Mutations in a minibinder for an Aeromonas AP2 domain-containing protein

The target is an AP2 domain-containing protein from Aeromonas, possibly a single domain of it.

Target sequence: MKISKAALHSNYIRENYPANKRSISYRKRVHGVGINDADYVTKPLADGKREFCIAYRTWSNMMERAYGHNFHARRPTYAGVIVCDEWHSFMSFRAWFIRHHSDECELDKDLLVPGGKIYSPTTCAFIPVWLNNFCNDCSSSRGSYMRGVSFSKARLKFVAFCSDGSGRPVNLGRFKLESDAHEAWKSYKMQLAVKRKDEMDTIDERLFVGVVHLIKDAA

Starting binder: MSALESEIASLIKMIALLQEAKKKNTSPKSQAQLDAAIKIFREELKEVIAALKKENARRGGRS

This is the structural model for those sequences.
């Protein structure tokens, strides 16, 4: 059991900046739904500098994505996203955050349930930036060809490329058929996933199988 | 048809990769996770093979 730095800092803020009853009574619902029931000041002014509880920021951002009218105007694909009833309470979400947060990880609702419309303990995981990028590479669609495939006019063949996270795409070879190039890309993605399985398991035991589903469905 | 054959080859390669990973990841939890992943690809493989057989029969395809 290892508590993240953000979780430790949230505990520090809670211990050092209790909220008074008057300030709590003036709190409004967050995006019309969220209840800020913190017994502490989540964004204290310390030594002339605003600190903030990352658990609260994570929760507030989640509420904005689900229920924020201005956010929906900018990001219409979030229409219909909801937060489970338990997480309408900030302190309930915070308890889950403290138990599950890992260093350098951000809240994700899409890996475990692709195209997910609900934030909840069963749909959400904290994932690191590299895994978010890995998953985005599987799900974004661009160009005329299958995932990981381009065409070389000079060689009149399809070329499979895949990032391994080192900053340069890995050339997986040239293929007469687009589908064979895509197959090479998928196989390489699986190799990368297996190589980093232990890291994913350390963060959340559900991540690896979620990635397997994502790779299976990549087109 | 070529796309279905490429999918079959890909699924077989990914199953083999996962089977090889089971040799190095001996804990019961890792074995269960890798078995679940293999099952995912085996179920998809069955569907793609069935689709290929149906396509070959429709075209009058012979072995």
């Amino acid at each position: 059991m290892k508590i993240s730095k953000a979780a430790l800092h949230s505990n520090y803020i809670r211990e050092n900046y209790p909220a008074n009853k008057r300030s709590i009574s003036y709190r409004k619902r967050v995006h019309g739904v969220g209840i800020n029931d913190a017994d502490y000041v989540t964004k204290p002014l310390a030594d002339g500098k605003r600190e903030f509880c990352i658990a609260y920021r994570t929760w507030s951002n989640m509420m904005e994505r689900a229920y924020g009218h201005n956010f929906h105007a900018r990001r219409p694909t979030y229409a219909g996203v909801i937060v489970c009833d338990e997480w309408h309470s900030f302190m309930s979400f915070r308890a889950w955050f403290i138990r599950h947060h890992s260093d350098e990880c951000e809240l994700d609702k899409d890996l475990l349930v692709p195209g997910g419309k609900i934030y909840s303990p069963t749909t959400c995981a904290f994932i690191p930036v590299w895994l978010n990028n890995f998953c985005n590479d599987c799900s974004s669609s661009r160009g005329s060809y299958m995932r990981g495939v381009s065409f070389s006019k000079a060689r009149l063949k399809f070329v499979a490329f895949c990032s391994d996270g080192s900053g340069r795409p890995v050339n997986l070879g040239r293929f007469k058929l687009e589908s064979d190039a895509h197959e090479a890309w998928k196989s390489y993605k699986m190799q990368l996933a297996v190589k980093r399985k232990d890291e994913m398991d350390t963060i959340d035991e559900r991540l690896f199988v979620g990635v397997v589903h994502l790779i299976k469905d990549a087109a | 048809m070529s796309a279905l054959e490429s999918e079959i080859a890909s699924l077989i390669k990914m199953i083999a990769l996962l089977q090889e990973a089971k040799k190095k990841n001996t804990s019961p939890k890792s074995q269960a996770q890798l078995d679940a992943a293999i099952k995912i690809f085996r179920e998809e493989l069955k569907e793609v093979i069935a689709a290929l057989k149906k396509e070959n029969a429709r075209r009058g395809g012979r072995s």

All structures and binding effects here are computed predictions, not experimental measurements.

Trial 1 introduces A3M+L17E, and predicted affinity falls far below that of the starting binder, which remains the incumbent. In the binder's first helix, A3 only grazes target S179, while L17 rests against target M190, Q191 and V194. The variant cannot be placed reliably. A charge on that largely nonpolar patch is a plausible cause, although the mutations are not tested separately.

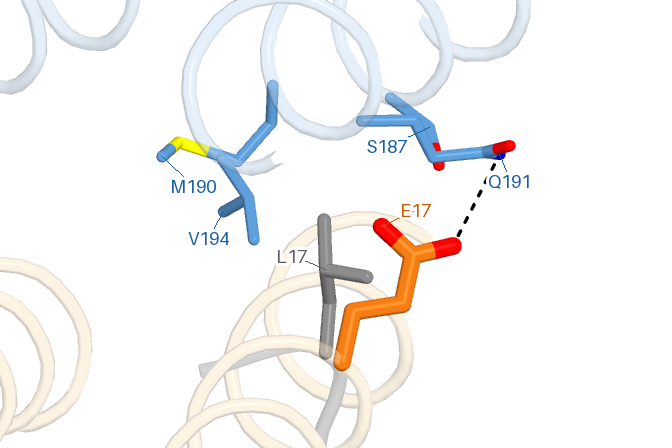
L17E beside target S187, M190, Q191 and V194, with the old side chain gray, the new one orange and target residues blue. Throughout, dashed lines are the polar contacts of just the one model drawn; the discussion ignores those that don't recur across predictions.

In trial 2, S2A+E47I raises predicted affinity, and the variant becomes the incumbent. Binder position 2 brushes target L177 and S179 as either serine or alanine, and position 47, in the second helix, makes no lasting contact in either form. The contacts do not explain the gain.

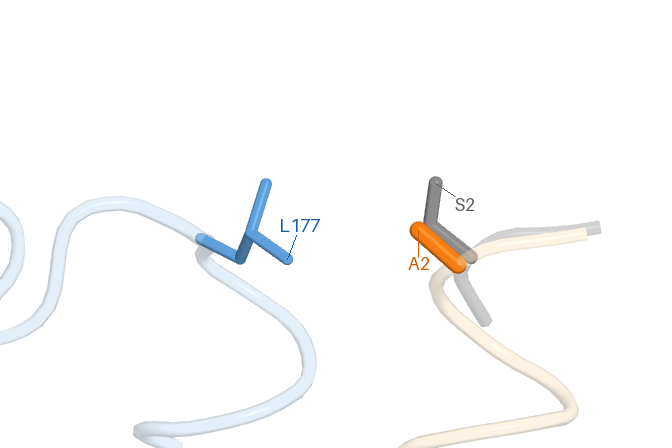
S2A near target L177.

The mutation in trial 3 is F41V, and the modelled hold is neither appreciably tighter nor looser, so the incumbent stays. Binder F41 lies against target M190, V212 and K216, whereas valine only just reaches V212. Elsewhere, binder S10 gains a hydrogen bond to the backbone of target E183, binder M14 loses target S187, and binder E44 nears the like charge of target D217. Despite its broad contact, the ring appears dispensable.

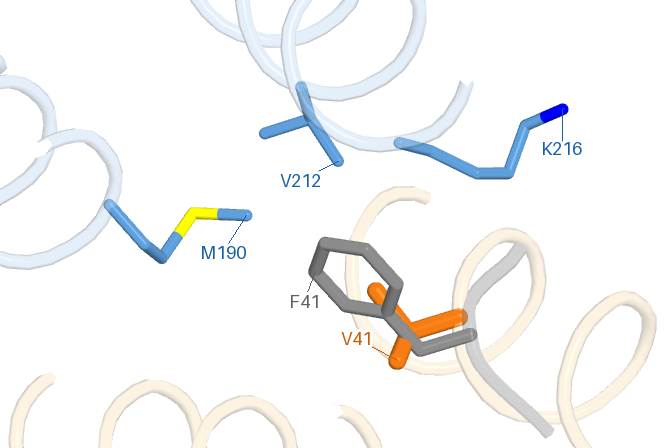
F41V with target M190, V212 and K216.

With L17W+L18M in trial 4, predicted binding is far down against the incumbent. Binder L17 normally covers target M190, Q191 and V194, and its neighbor L18 meets target M190 and F208. No dependable arrangement emerges for the variant. Tryptophan may be too bulky for a site that accommodates leucine, but the flexible methionine could also contribute.

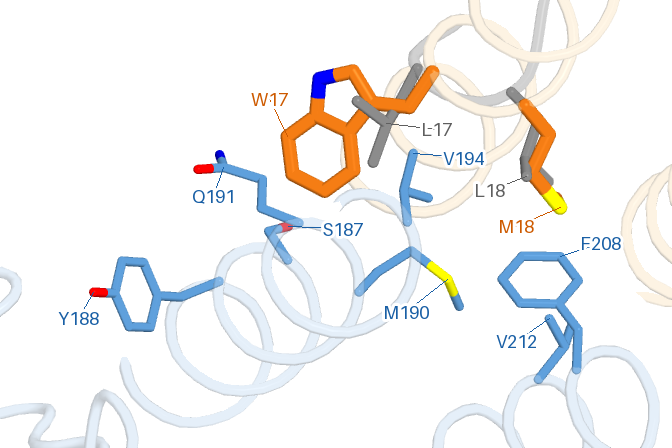
L17W+L18M among target residues including M190, Q191, V194 and F208.

Once E7Y is in the sequence, in trial 5, affinity is expected to be much lower. Binder E7 sits against target E183, an apparently unfavorable pairing of negative charges. Tyrosine removes that pairing, keeps the contact and hydrogen-bonds to the backbone of target K216, while binder M14 loses target S187. These changes hardly account for so large a drop, and they show that relieving a repulsion need not improve a design.

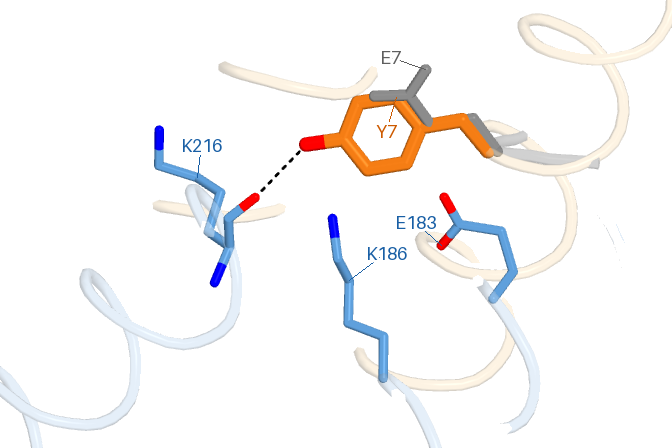
E7Y with target E183, K186 and K216.

Trial 6 makes the single mutation I40H, which sharply lowers predicted affinity. From the binder's second helix, I40 nestles against target V212, H213 and K216. With histidine there, the complex has no trustworthy placement. The site probably suits a branched aliphatic side chain better than a flat, more polar ring.

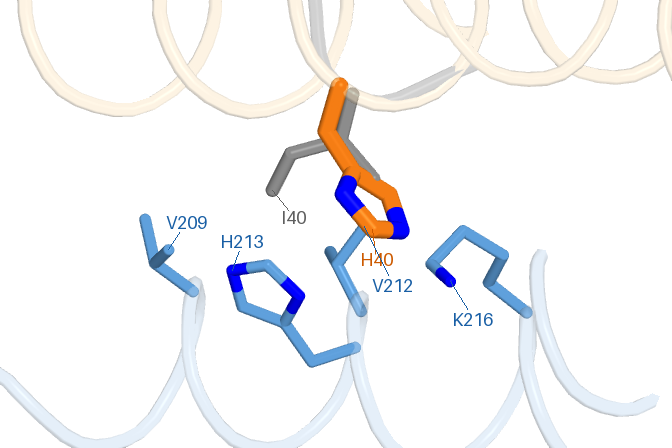
I40H, laid onto the earlier design's pose, with target V209, V212, H213 and K216.

For N25G+S30A, in trial 7, the computed hold on the target is much looser. Binder N25, in the loop between the helices, lightly touches target D198, and glycine gives up that contact. Binder S30 hydrogen-bonds to target K197, which alanine, lacking a hydroxyl, can only skim. The lost bond or a floppier loop could be responsible.

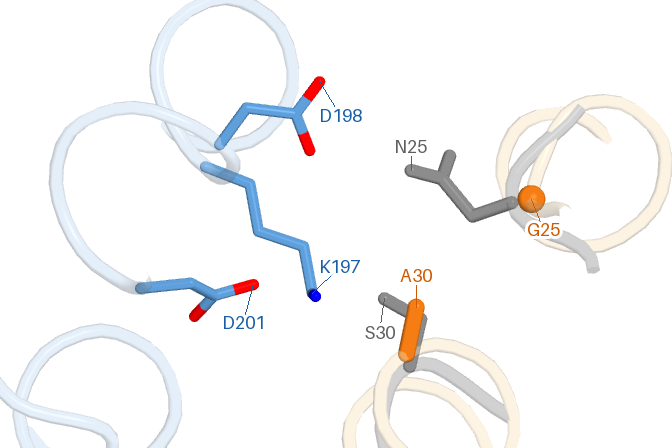
N25G+S30A near target K197, D198 and D201.

Trial 8 brings A3V+S10N, with predicted binding down relative to the incumbent. Valine loses the faint contact of binder A3 with target S179. Binder S10 hydrogen-bonds to target E183 and S187, whereas asparagine stays against E183, bonding through backbone, and lets go of S187. Binder S6 also stops pressing against target D180. The longer side chain at position 10 may fit poorly, though valine's share is unknown.

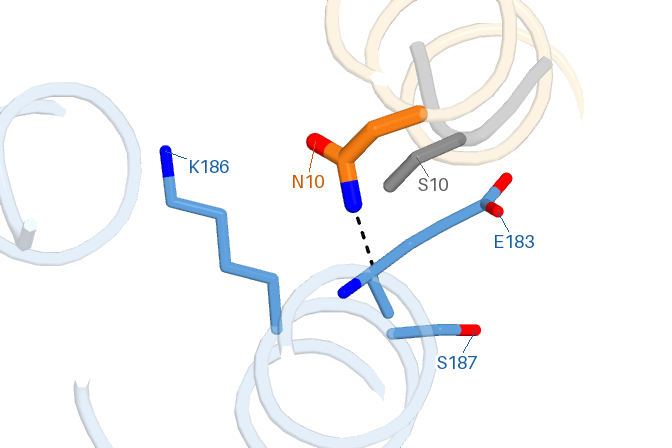
S10N with target E183, K186 and S187.

With L17Y+A37Y in place, trial 9 is predicted to have far lower affinity. Binder L17 faces target M190, Q191 and V194, and the small binder A37 sits directly against target V212. The variant finds no convincing position, and either ring could be crowding the interface. Every replacement of L17 so far accompanies a large loss, though always alongside another mutation.

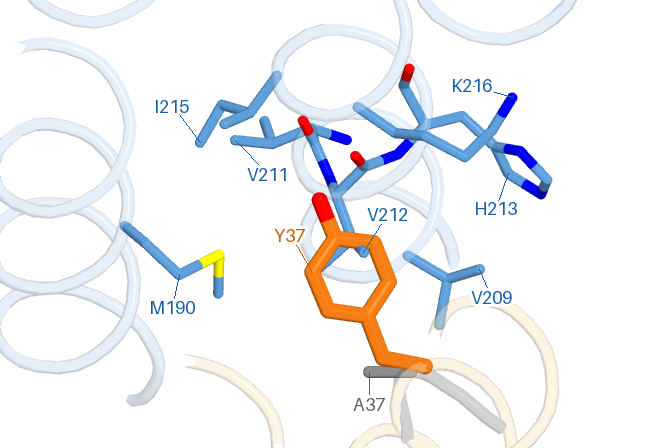
A37Y, laid onto the earlier design's pose, amid target residues including V209, V212, H213 and K216.

In trial 10, S10G increases predicted affinity and is carried forward in a new incumbent. Glycine gives up the serine's hydrogen bonds to target E183 and S187, keeping only a glancing contact with E183. Further along the helix, binder A21 settles against target V194, while binder M14 loses target S187 and binder L18 loses target F208. Glycine usually destabilizes helices, but here it may let the binder seat differently. A preference for small size would also fit the result with asparagine.

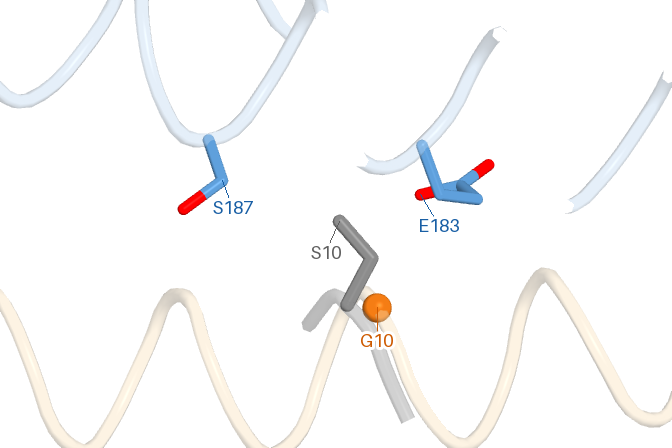
S10G beside target E183 and S187.

The mutations in trial 11 are K29L+A36E, and the modelled hold becomes far looser. Binder K29 forms a salt bridge with target E205, which leucine cannot make, while binder A36 has no persistent partner on the target. The variant's placement is too uncertain to interpret, so this trial cannot distinguish the lost bridge from the added negative charge.

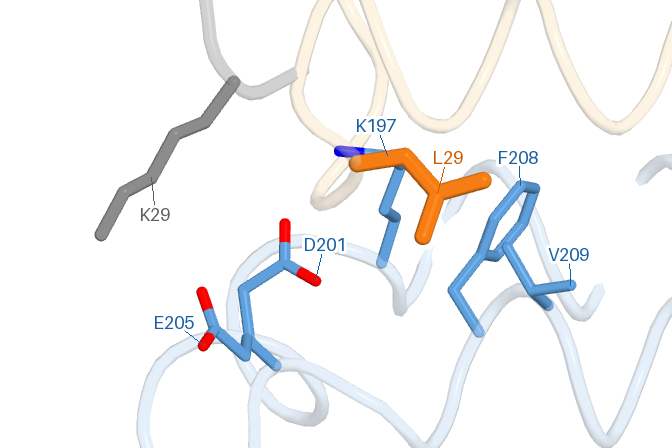
K29L, laid onto the earlier design's pose, with target K197, D201, E205, F208 and V209.

Under S6T, in trial 12, computed binding is down against the incumbent. Binder S6 lies against target S179 and D180 and hydrogen-bonds to both. Threonine keeps the close contact and the bond to D180 but loses the bond to S179. Its extra methyl group probably restricts how the hydroxyl can point, so even this conservative exchange has a cost.

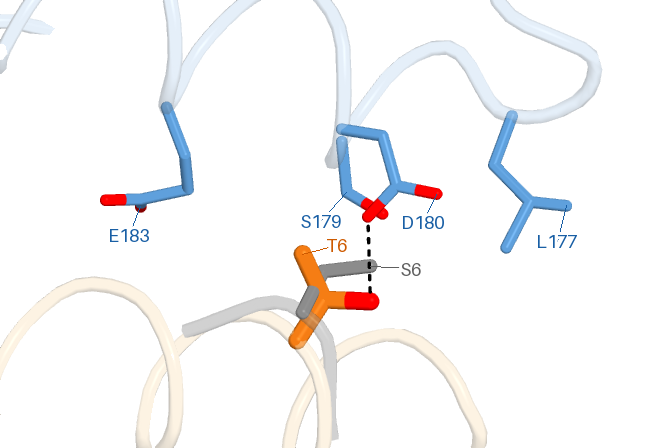
S6T with target L177, S179, D180 and E183.

Once K29L+L34Y is introduced in trial 13, expected affinity is higher, and this variant takes over as the incumbent. Binder L29 trades the salt bridge for nonpolar contact along target D201 and E205. Binder Y34 keeps the leucine's contacts with target K197 and F208 and also reaches V194, while binder Q33 gains contact with target V209. The ring plausibly fills the surface better, but neither mutation is isolated. Since K29L also appears in trial 11, the loss there more likely involves A36E, unless tyrosine compensates here.

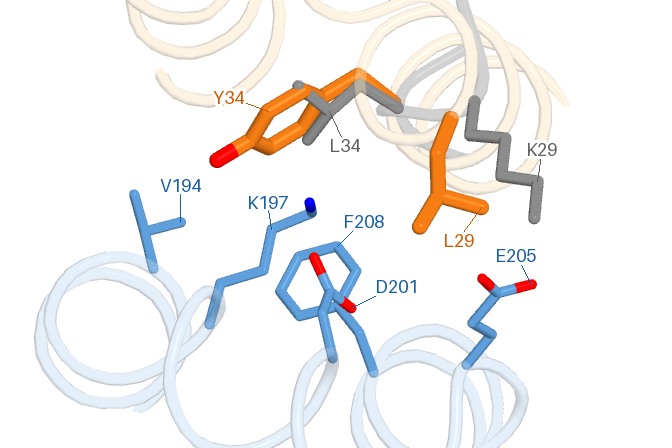
K29L+L34Y with target V194, K197, D201, E205 and F208.

Trial 14 applies K24E+T26D, which leaves predicted affinity about the same, and the incumbent is retained. Binder position 24 ends the first helix and position 26 lies in the loop. Neither engages the target consistently before or after, which probably explains why the added negative charge is tolerated.

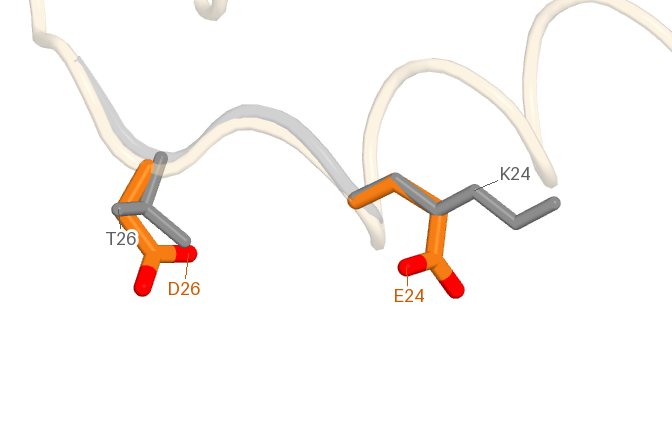
K24E+T26D, with no target residue close enough to be drawn.

For A2V+S6F, in trial 15, the predicted hold is looser. Valine loses the light contact of binder A2 with target L177 and S179. Phenylalanine at binder position 6 still lies against target S179 and D180 but hydrogen-bonds to neither, while binder L17 gains contact with target S187 and M190. Together with the threonine result, this suggests that serine's hydrogen bonding matters, although A2V may contribute.

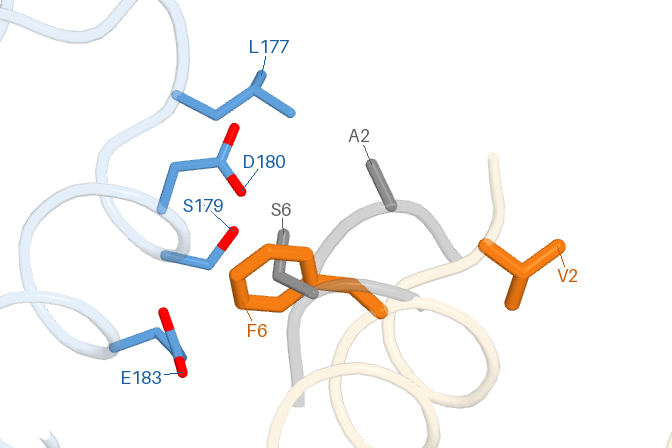
A2V+S6F near target L177, S179, D180 and E183.

With I40F+F41Y in trial 16, modelled binding is far below the incumbent's. The binder adopts a different pose. Its position 40 keeps target H213 but exchanges V212 and K216 for P114. Its position 41 leaves target M190, V212 and K216 to lie against L112 and hydrogen-bond to that residue's backbone. As with histidine, a ring at position 40 may not fit the original site, though the new hydroxyl at 41 could also interfere.

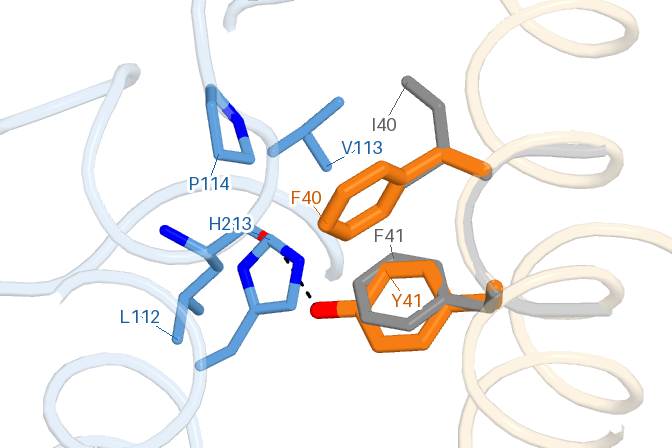
I40F+F41Y, with the old binder laid onto the new pose, near target L112, V113, P114 and H213.

Once Q33F+F41V is made in trial 17, affinity is predicted to be much lower. Binder Q33 hydrogen-bonds to target K197, D201 and the backbone of E205, and touches V209. In the variant's altered pose, F33 lies instead against target I82, V83, C84, I118 and S120, and binder V41 grazes target V113 and I118. Because F41V alone is roughly neutral in an earlier incumbent, the loss of glutamine's polar network is the likelier cause.

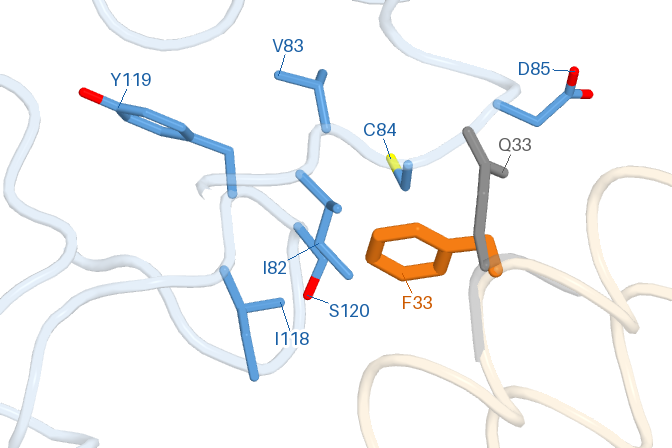
Q33F, with the old binder laid onto the new pose, near target residues including I82, V83, C84, I118 and S120.

The best design overall comes from trial 13 and carries S2A+S10G+K29L+L34Y+E47I. Its predicted binding is far better than the starting binder's, and its interface is modelled with confidence.

Final binder: MAALESEIAGLIKMIALLQEAKKKNTSPLSQAQYDAAIKIFREELKIVIAALKKENARRGGRS

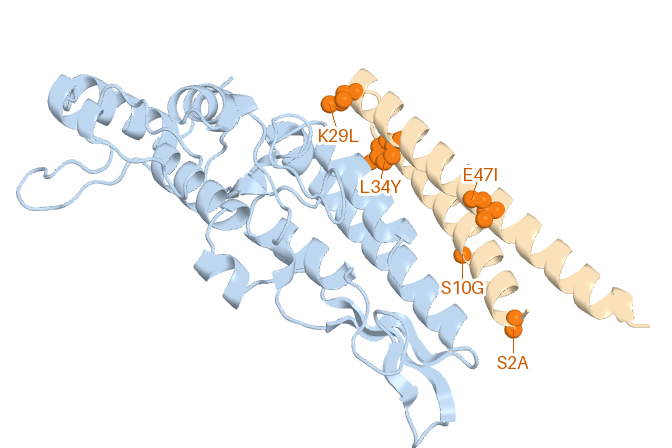
The whole final complex, with the target pale blue, the binder pale orange and side chains that differ from the start as orange spheres.

The predictions favor a binder whose helices cover the target's nonpolar M190, V194, F208 and V212, with polar anchors alongside. On the binder's first helix, they favor serine at 6 for target S179 and D180, glycine at 10 opposite target E183, and retention of M14, L17, L18 and A21 along the stretch from target K186 to V194. On the second, they favor S30 and Q33 as hydrogen-bond partners for target K197, the pair L29 and Y34, a small residue at 37 against target V212, and isoleucine at 40. Binder E44 forms a salt bridge with target K216 in the final model but is untested. Binder position 41 tolerates valine, and 24 and 26 tolerate acidic residues.

The predictions argue against tyrosine at binder position 7, threonine at 6 and histidine at 40. Less firmly, because the evidence comes from paired mutations, they argue against charge or bulk at 17, acid at 36, rings at 6, 37 and 40, and removal of the hydrogen-bonding side chains at 30 and 33.